# Exploring a nanobody against GDP-mannose pyrophosphatase

The target is GDP-mannose pyrophosphatase from Gammaproteobacteria: MKKKLTAADMHDPQVIAETPWFSMRKVGIDVAPGERRDFYSIHYPRPAVGIVAIQDEKVLLIRHYRYLIDKVVWAIPSGGVDEGEDPAVAALRELREETGWQAQRVEEIIRFNPSYGSSDQLFITWLATGLHWVGMDADQDEVMETGWFTFDEINQLIARGEMPDGLSLVPLLQLMAQRRSGSLTA

The starting nanobody, numbered sequentially along its chain: QVQLVESGGGLAKPGGSLRLSCVATGTIDRIGRMGWYRQAPGKDRELVAEIGTLGNINYADSVKGRFTISRDDAKNAVYLQMSDLKSEDTAVYYCNIITTSRRGGKDYAYAYWGQGTRVTVSS

Modelled complex:
């Protein structure tokens, strides 16, 4: 009988390439008695955050160029968690840095692994409320503009393919589904 | 409930010094980031300085080398030592403290603001 794989079946870990943000790794996995296969993956040492900021029934979005897909797209504000930083604090910080808006409160919406077949990357998404303008230094050289969108307008962006970002889609679609069905009390 | 008590503002001459203090009181799970913002009449509120739990600090360019932020976690306090004050430093200064908590399997953060303390630098 084949046994279920566990961490004990993984051998000879190797870092193939390393950057400040992630590393490419190789591990030998014992998939059967006497059979070892190489498995390649991307390791992220820290999660990323995405922020759904809502005020007056509208969501704050950024417009930016994504070179890997060669498109200008709409997305929620996002960024990496710094070393030693709480992800909730990172959510407040990234929102302020990218948009100039400070939230009174963030609450975790959902966390997920966007591509768990090839990486351990973790995305944590946050609902931000109580927004007020605080301005910011120009450290947003990739954010072209910001805008406030109703959920109906966001549905139109999605239908037109103008929001092809999973970090944006997952929390936004979850919130839209909750609003349509009404929140059932647990 | 968290309340912030600010002190240390007032009138100063150009080249002078002031020390702002802010103490958080109430039920606090954990303090994350602490900082100071300011707002001059007719202008947007702007970041002056902030300090994280590891002592990592960010200053606005306009105050670098003149202002020093520090925190005292035992007192839930944040301080701003202002030196070489200039007329453009005249503003209402607001303490900002970020707390974090975990409830019902979810993480939260909350931003609290002081009511502001006026700093006036008159030539």
């Amino acid at each position: 009988m084949k046994k279920k794989l566990t961490a004990a079946d993984m051998h000879d870990p190797q870092v193939i390439a390393e950057t400040p943000w992630f590393s490419m790794r190789k591990v030998g996995i014992d998939v059967a008695p006497g059979e070892r296969r190489d498995f390649y993956s991307i390791h992220y040492p820290r999660p990323a955050v995405g922020i759904v900021a809502i005020q007056d029934e509208k969501v704050l979005l950024i417009r930016h160029y994504r070179y890997l897909i060669d498109k200008v797209v709409w997305a929620i504000p996002s960024g990496g968690v710094d070393e030693g930083e709480d992800p909730a604090v990172a959510a407040l910080r990234e929102l302020r840095e990218e948009t100039g808006w400070q939230a009174q409160r963030v609450e975790e919406i959902i966390r997920f692994n966007p591509s768990y077949g090839s990486s351990d990357q973790l995305f944590i998404t946050w609902l931000a409320t109580g927004l007020h303008w605080v301005g910011m230094d120009a450290d947003q050289d990739e954010v072209m503009e910001t805008g406030w969108f109703t959920f109906d307008e966001i549905n139109q962006l999605i239908a037109r393919g103008e929001m092809p970002d999973g970090l944006s889609l997952v929390p936004l679609l979850q919130l839209m589904a909750q609003r349509r069905s009404g929140s059932l009390t647990a | 409930q968290v309340q912030l008590v600010e002190s240390g503002g007032g009138l100063a001459k150009p080249g002078g010094s002031l020390r702002l203090s802010c103490v958080a009181t109430g039920t606090i799970d954990r303090i994350g980031r602490m900082g100071w913002y300011r707002q001059a009449p007719g202008k947007d509120r702007e970041l002056v300085a902030e300090i994280g739990t590891l002592g990592n600090i960010n200053y606005a360019d306009s105050v670098k080398g003149r202002f020093t932020i520090s925190r005292d976690d035992a007192k839930n306090a944040v301080y701003l030592q202002m030196s070489d004050l200039k007329s453009e430093d005249t503003a209402v200064y607001y303490c900002n403290i970020i707390t974090t908590s975990r409830r019902g399997g979810k993480d939260y953060a909350y931003a609290y603001w002081g009511q502001g303390t006026r700093v006036t630098v008159s030539s």

All structures and effects on binding here are a model's informed guesses, and none has been measured.

## 1. Position 108 in CDR3

What happens with histidine in place of Tyr108, which lies against target Arg105 and Glu107?

Result: Predicted binding is about the same, so the starting design remains the current lead. Histidine touches only Glu107, suggesting that the Arg105 contact contributes little.

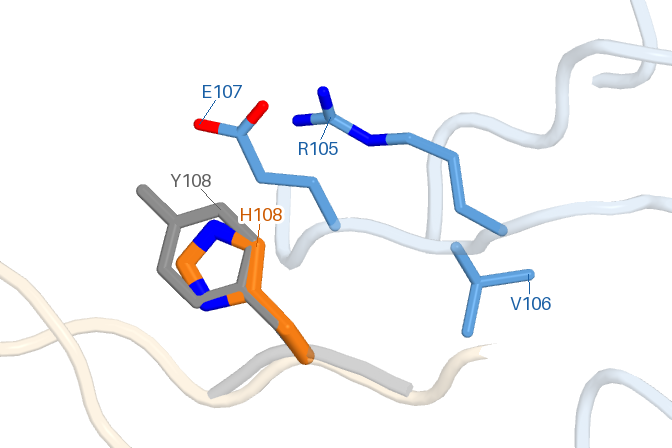
Histidine (orange) in place of binder Tyr108 (gray), with target Arg105, Val106 and Glu107 (blue). The close-ups each come from a single predicted structure, whose polar contacts are dashed; the description keeps to bonds found in a majority of the models.

## 2. Positions 30 and 33 in CDR1

Arg30 forms a salt bridge with target Asp86. Arg33 forms one with target Glu85, touches Val89 and sits near the like-charged Arg93. How does the nanobody fare with leucine in place of Arg30 and phenylalanine in place of Arg33?

Result: The variant underperforms badly in silico and is dropped. Leu30 makes no lasting contact, while Phe33 rests against target Glu85 and Val89. Losing both charge pairs may hurt, or the rigid ring may fit poorly; the two changes cannot be separated.

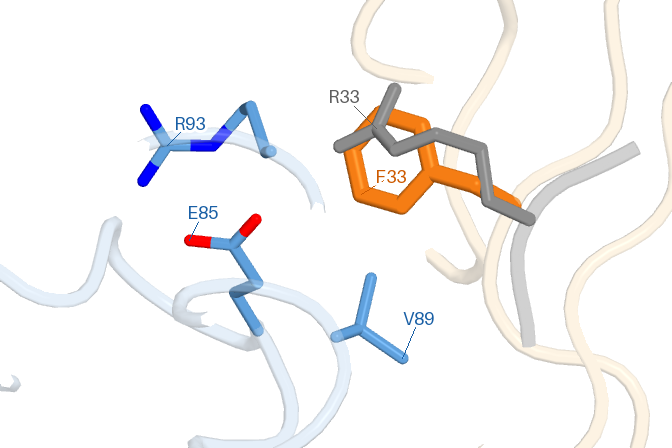
Phenylalanine in place of binder Arg33, with target Glu85, Val89 and Arg93.

## 3. Position 54 in CDR2

Leu54 rests against Gly84 in a target loop. What does lysine in place of Leu54 do?

Result: Affinity is expected to hold steady, and leucine stays. Lysine keeps the Gly84 contact but finds no acidic partner, so its charge appears to add nothing.

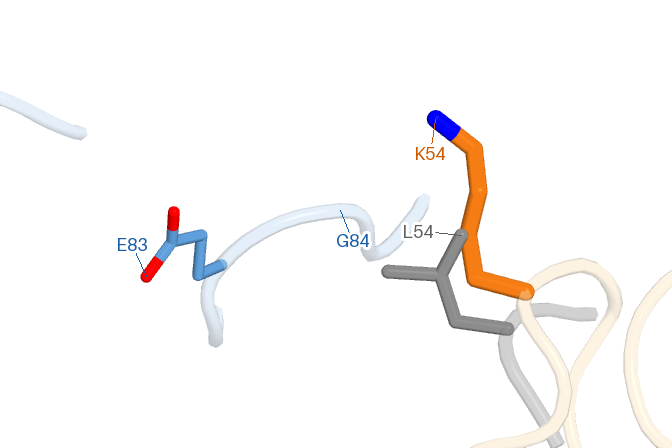
Lysine in place of binder Leu54, with target Glu83 and Gly84.

## 4. Positions 33 and 107

Arg33 in CDR1 sits by target Glu85, Val89 and Arg93. Asp107 in CDR3 pairs with target Arg111, touches Trp126 and bonds through its backbone to the like-charged Glu108. What follows from leucine in place of Arg33 and glycine in place of Asp107?

Result: The pair is predicted to boost binding, and this variant becomes the current lead. Leu33 touches target Val89, and Gly107 adds to its backbone hydrogen bonding with target Glu108. Binder Asn96 gains a hydrogen bond to target Gln102. Relief of like-charge repulsion at either position may outweigh the lost salt bridges, which include that of binder Arg30 with target Asp86.

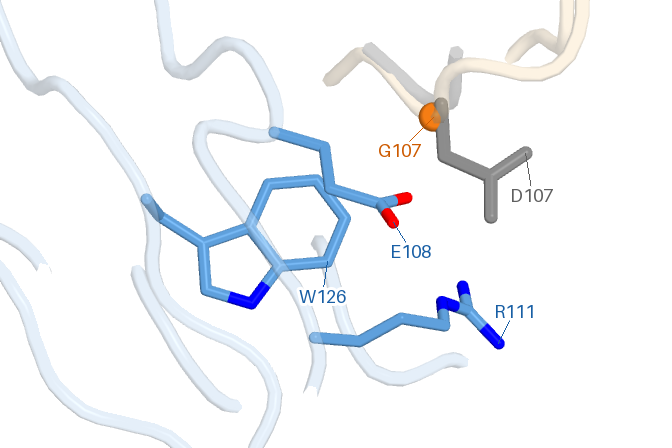
Glycine in place of binder Asp107, with target Glu108, Arg111 and Trp126.

## 5. Position 56 in CDR2

Asn56 has no persistent contact with the target. What is the effect of lysine in place of Asn56?

Result: This change is expected to enhance affinity and joins the current lead. Lys56 forms a salt bridge with target Asp82, probably because its long, positive side chain reaches an acid that asparagine cannot.

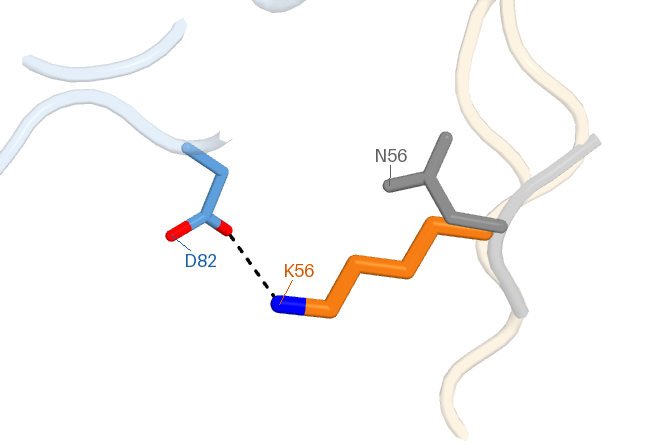
Lysine in place of binder Asn56, with target Asp82.

## 6. Positions 56 and 109

Lys56 in CDR2 pairs with target Asp82, while Ala109 in CDR3 touches target Ala88 and bonds backbone to backbone with Val106. What about arginine in place of Lys56 and glycine in place of Ala109?

Result: The variant matches the current lead in silico, and neither change is kept. Arg56 preserves the salt bridge but approaches target Arg93. Gly109 loses Ala88 and retains the backbone bond, while binder Thr100 gains a hydrogen bond to target Asp86. The more important interactions seem to survive.

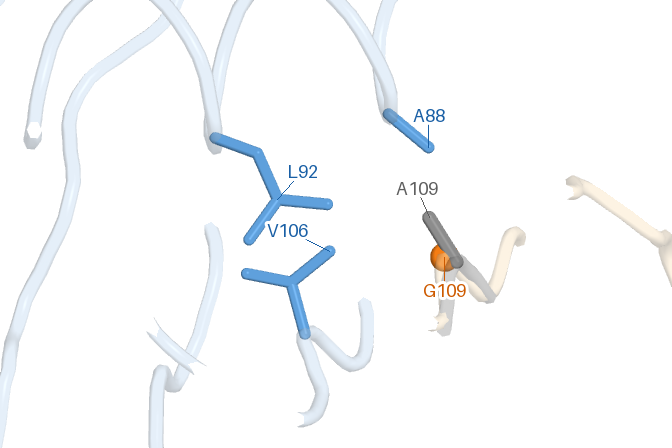
Glycine in place of binder Ala109, with target Ala88, Leu92 and Val106.

## 7. Positions 33 and 50

Leu33 in CDR1 touches target Val89, and Glu50 in CDR2 forms a salt bridge with target Arg96, close to Glu97. How do isoleucine in place of Leu33 and serine in place of Glu50 compare?

Result: Together they are predicted to diminish binding sharply and are discarded. Ile33 still meets Val89, but Ser50 loses hold of the target. Binder Thr53 and Arg102 also lose their links to target Gly84 and Glu108, respectively. The missing Arg96 salt bridge is the likeliest cause, though isoleucine could contribute.

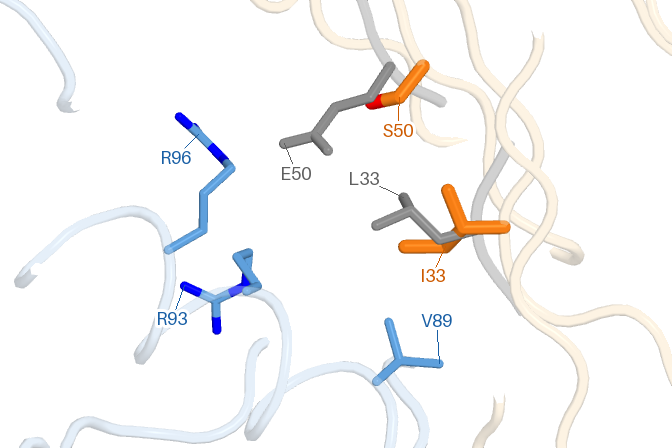
Isoleucine in place of binder Leu33 and serine in place of Glu50, with target Val89, Arg93 and Arg96.

## 8. Positions 96 and 108 in CDR3

Asn96 hydrogen-bonds to target Gln102, and Tyr108 lies against target Arg105 and Glu107. What comes of leucine in place of Asn96 and tryptophan in place of Tyr108?

Result: Computed binding hardly moves, and the current lead stands. Leu96 only grazes Gln102, and Trp108 touches Glu107 alone. Neither the hydrogen bond nor the particular ring looks essential.

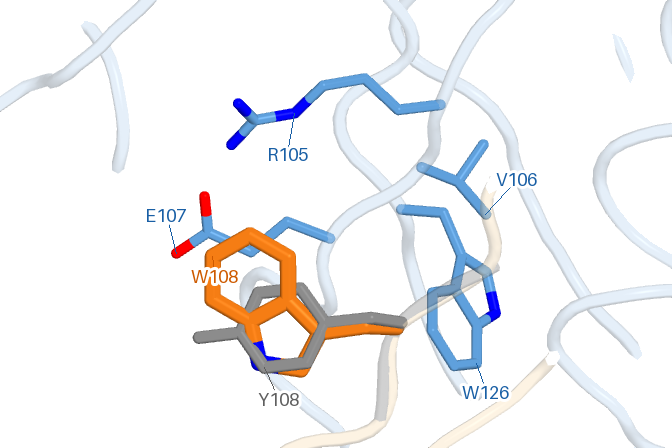
Tryptophan in place of binder Tyr108, with target Arg105, Val106, Glu107 and Trp126.

## 9. Position 105 in CDR3

Gly105 just brushes target Glu108. How does the loop respond to phenylalanine in place of Gly105?

Result: The change is expected to reduce affinity, so glycine stays. Phenylalanine makes the same faint contact, which leaves the loss unexplained. The loop may need a backbone shape that glycine adopts more easily.

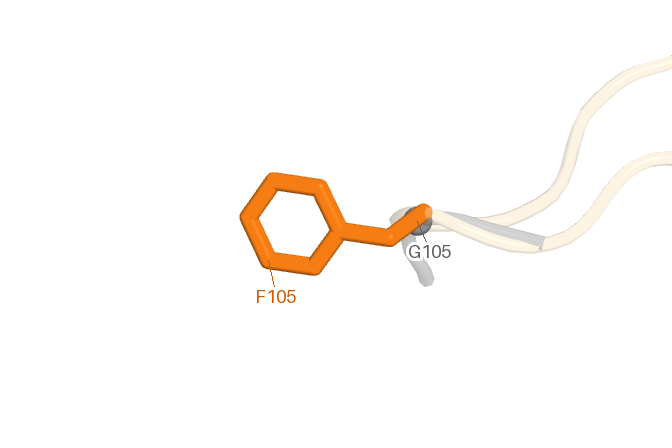
Phenylalanine in place of binder Gly105, with no target residue near enough to draw.

## 10. Position 103 in CDR3

Arg103 does not consistently reach the target. Does isoleucine in place of Arg103 matter?

Result: No real difference is predicted, and arginine is retained. Isoleucine also stays clear of the target, so the position probably has little role in recognition.

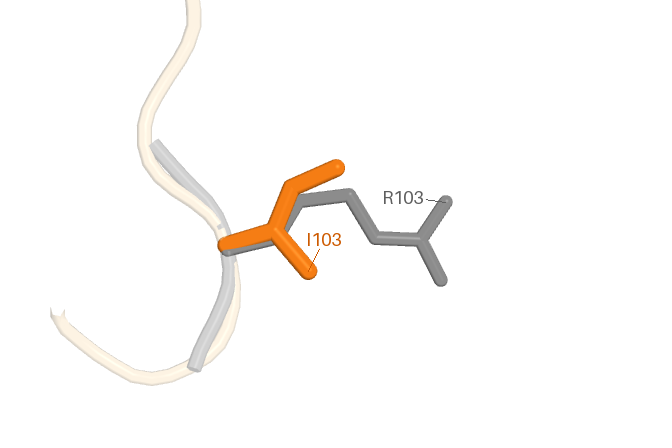
Isoleucine in place of binder Arg103, with no target residue near enough to draw.

## 11. Position 111 in CDR3

Ala111 sits against target Gln104, and their backbones are hydrogen-bonded. What happens with glutamate in place of Ala111?

Result: This variant underperforms in silico and is set aside. Glu111 keeps those contacts, touches target Gln102 and hydrogen-bonds to His132. However, binder Tyr37 no longer rests against target Arg96, and binder Asn96 loses its bond to Gln102. The larger, charged side chain may unsettle the surrounding interface.

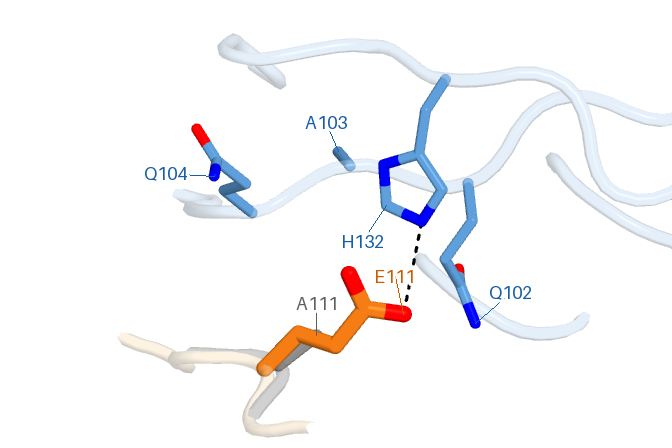
Glutamate in place of binder Ala111, with target Gln102, Ala103, Gln104 and His132.

## 12. Position 110 in CDR3

Tyr110 leans on target Arg105. What does phenylalanine in place of Tyr110 do?

Result: Expected affinity is essentially unchanged, and tyrosine remains. Phenylalanine keeps the contact, suggesting that the hydroxyl is dispensable, although binder Trp113 loses touch with target Val134.

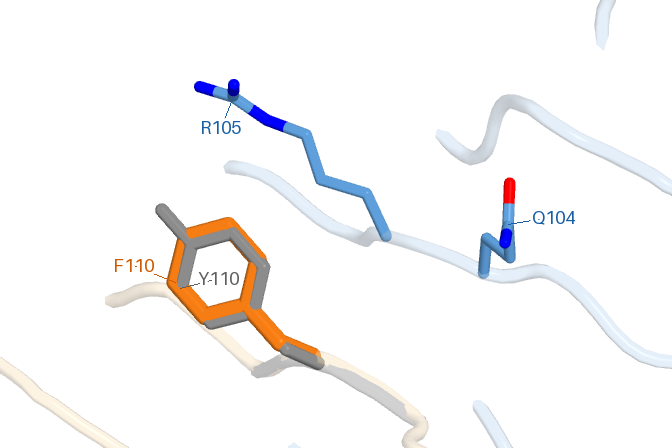
Phenylalanine in place of binder Tyr110, with target Gln104 and Arg105.

## 13. Positions 100 and 111 in CDR3

Thr100 touches target Asp86, and Ala111 lies along target Gln104. How does the design fare with tyrosine in place of Thr100 and serine in place of Ala111?

Result: It outperforms the current lead in silico and takes over that role. Tyr100 spans target Asp86 and Val89, while Ser111 keeps alanine's contacts. Binder Ile98 now meets Val89 too, Leu33 shifts from Val89 to target Arg93, and binder Thr53 loses its bond to target Gly84. Closer packing along the target helix may help, but neither change can be credited alone.

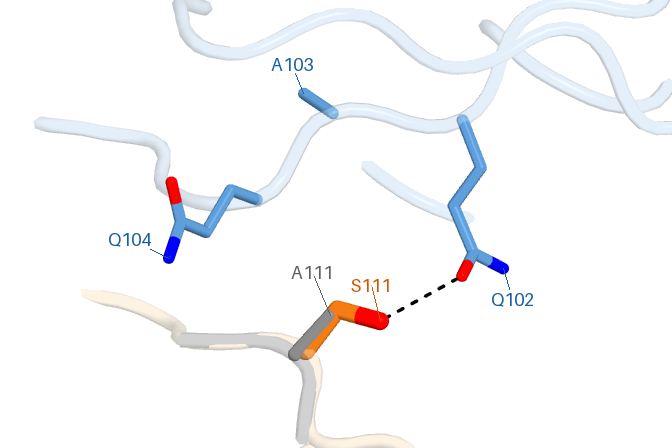
Serine in place of binder Ala111, with target Gln102, Ala103 and Gln104.

## 14. Positions 100 and 107 in CDR3

Tyr100 covers target Asp86 and Val89, and Gly107 bonds to target Glu108 through its backbone. What if the starting residues return, with threonine in place of Tyr100 and aspartate in place of Gly107?

Result: The reversal is predicted to diminish binding and is not adopted. Thr100 and binder Ile98 no longer reach Val89. Asp107 regains target Arg111 and Trp126 but again brings negative charge beside Glu108, whose salt bridge with binder Arg102 disappears. Either repulsion or looser packing could be responsible.

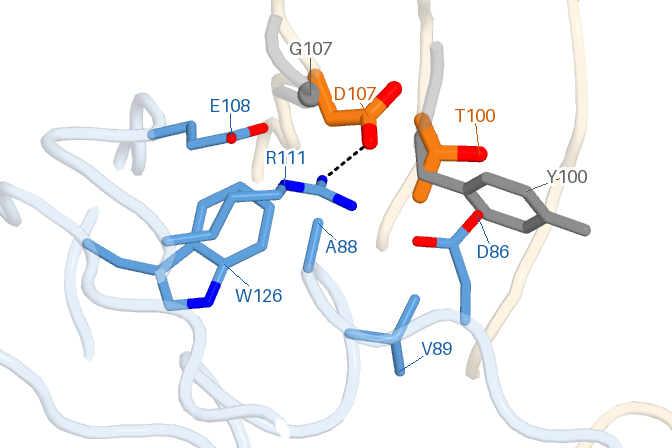
Aspartate in place of binder Gly107 and threonine in place of Tyr100, with target Asp86, Ala88, Val89, Glu108, Arg111 and Trp126.

## 15. Positions 100 and 102 in CDR3

Tyr100 contacts target Asp86 and Val89, while Arg102 pairs with target Glu108 near the positive Arg111. What follows from serine in place of Tyr100 and phenylalanine in place of Arg102?

Result: The variant is level with the current lead in silico and is not kept. Ser100 gives up Val89 but hydrogen-bonds to Asp86, which also regains its salt bridge with binder Arg30. Phe102 has no stable partner, losing attraction and repulsion alike. These trades may cancel out.

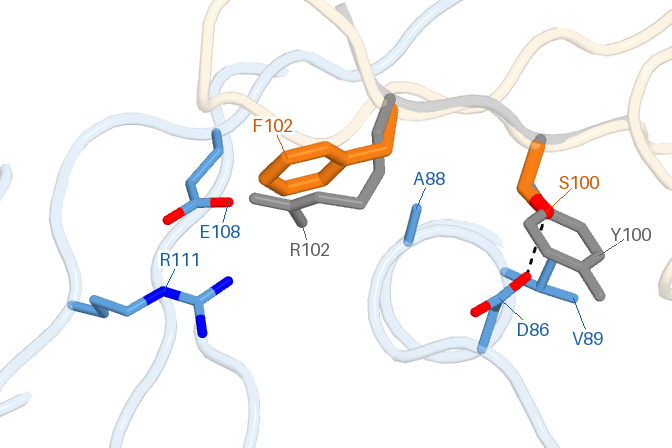
Serine in place of binder Tyr100 and phenylalanine in place of Arg102, with target Asp86, Ala88, Val89, Glu108 and Arg111.

## 16. Positions 100 and 103 in CDR3

Tyr100 lies over target Asp86 and Val89, whereas Arg103 has no regular partner. What about serine in place of Tyr100 and threonine in place of Arg103?

Result: Predicted binding stays much the same, as does the current lead. Ser100 again hydrogen-bonds to Asp86, Thr103 remains free, and binder Trp113 gains a hydrogen bond to target Gln102. A small polar residue can apparently stand in for the ring.

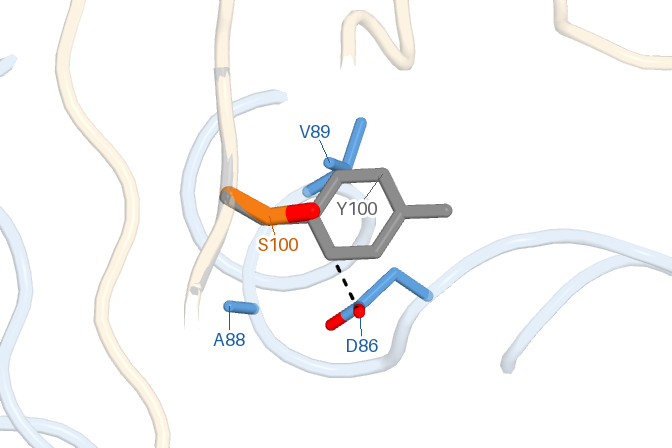
Serine in place of binder Tyr100, with target Asp86, Ala88 and Val89.

## 17. Position 54 in CDR2

Leu54 now touches target Glu83 as well as Gly84. What is the effect of methionine in place of Leu54?

Result: Affinity is expected to be similar, so leucine stays. Methionine meets only Gly84, suggesting that the Glu83 contact is minor.

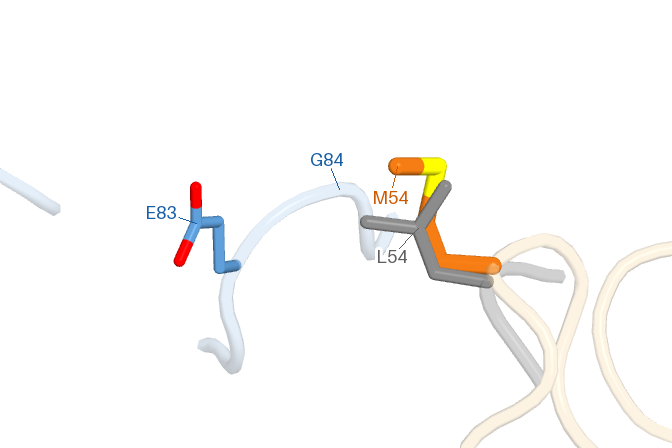
Methionine in place of binder Leu54, with target Glu83 and Gly84.

## 18. Positions 54 and 100

Leu54 in CDR2 rests by target Glu83 and Gly84, and Tyr100 in CDR3 by target Asp86 and Val89. How do valine in place of Leu54 and tryptophan in place of Tyr100 compare?

Result: The two designs perform alike in silico, and the current lead is retained. Val54 keeps Gly84, and Trp100 covers the same residues as tyrosine. Binder Arg102 switches from target Glu108 to Asp86, and binder Ser111 touches target Gln102. Both substituted positions seem tolerant of size.

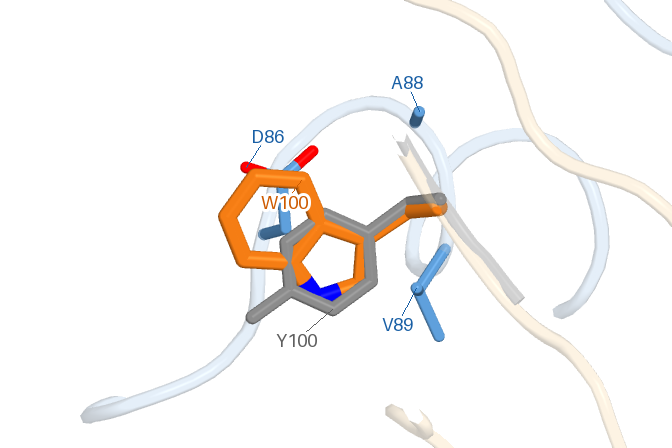
Tryptophan in place of binder Tyr100, with target Asp86, Ala88 and Val89.

## The final design

The best design overall is variant 13, which carries Leu33, Lys56, Tyr100, Gly107 and Ser111. It far outperforms the start in silico, and its interface is predicted with confidence.

Its sequence: QVQLVESGGGLAKPGGSLRLSCVATGTIDRIGLMGWYRQAPGKDRELVAEIGTLGKINYADSVKGRFTISRDDAKNAVYLQMSDLKSEDTAVYYCNIITYSRRGGKGYAYSYWGQGTRVTVSS

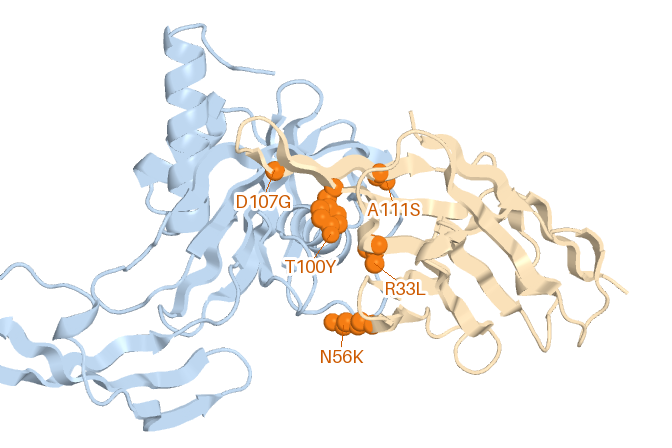
The whole final complex, with the target pale blue, the binder pale orange and side chains that differ from the start as orange spheres.

## What does this target want from a binder?

The predictions favor CDR3 running along the target's strand, with binder residues 107, 109 and 111 making backbone bonds to target Glu108, Val106 and Gln104. Small side chains suit these positions, and glycine is preferred at binder 105.

They also favor well-placed charges: binder Glu50 opposite target Arg96, and lysine or arginine at binder 56 opposite target Asp82, the only gain traced to a single change. Binder Leu33, Ile98 and Tyr100 cover the target helix around Val89, Leu92 and Arg93. Framework Tyr37, Asp44 and Trp113 extend the interface to target Arg96, Trp133 and Val134, though they go untested. Binder positions 54, 103, 108 and 110 accept the substitutions tried, and position 100 accepts serine or tryptophan alongside other changes.

The predictions argue against phenylalanine at binder 105 and glutamate at 111. Less certainly, since these come from paired changes, they discourage removing Glu50, combining Leu30 with Phe33, and placing an acid at binder 107 beside target Glu108.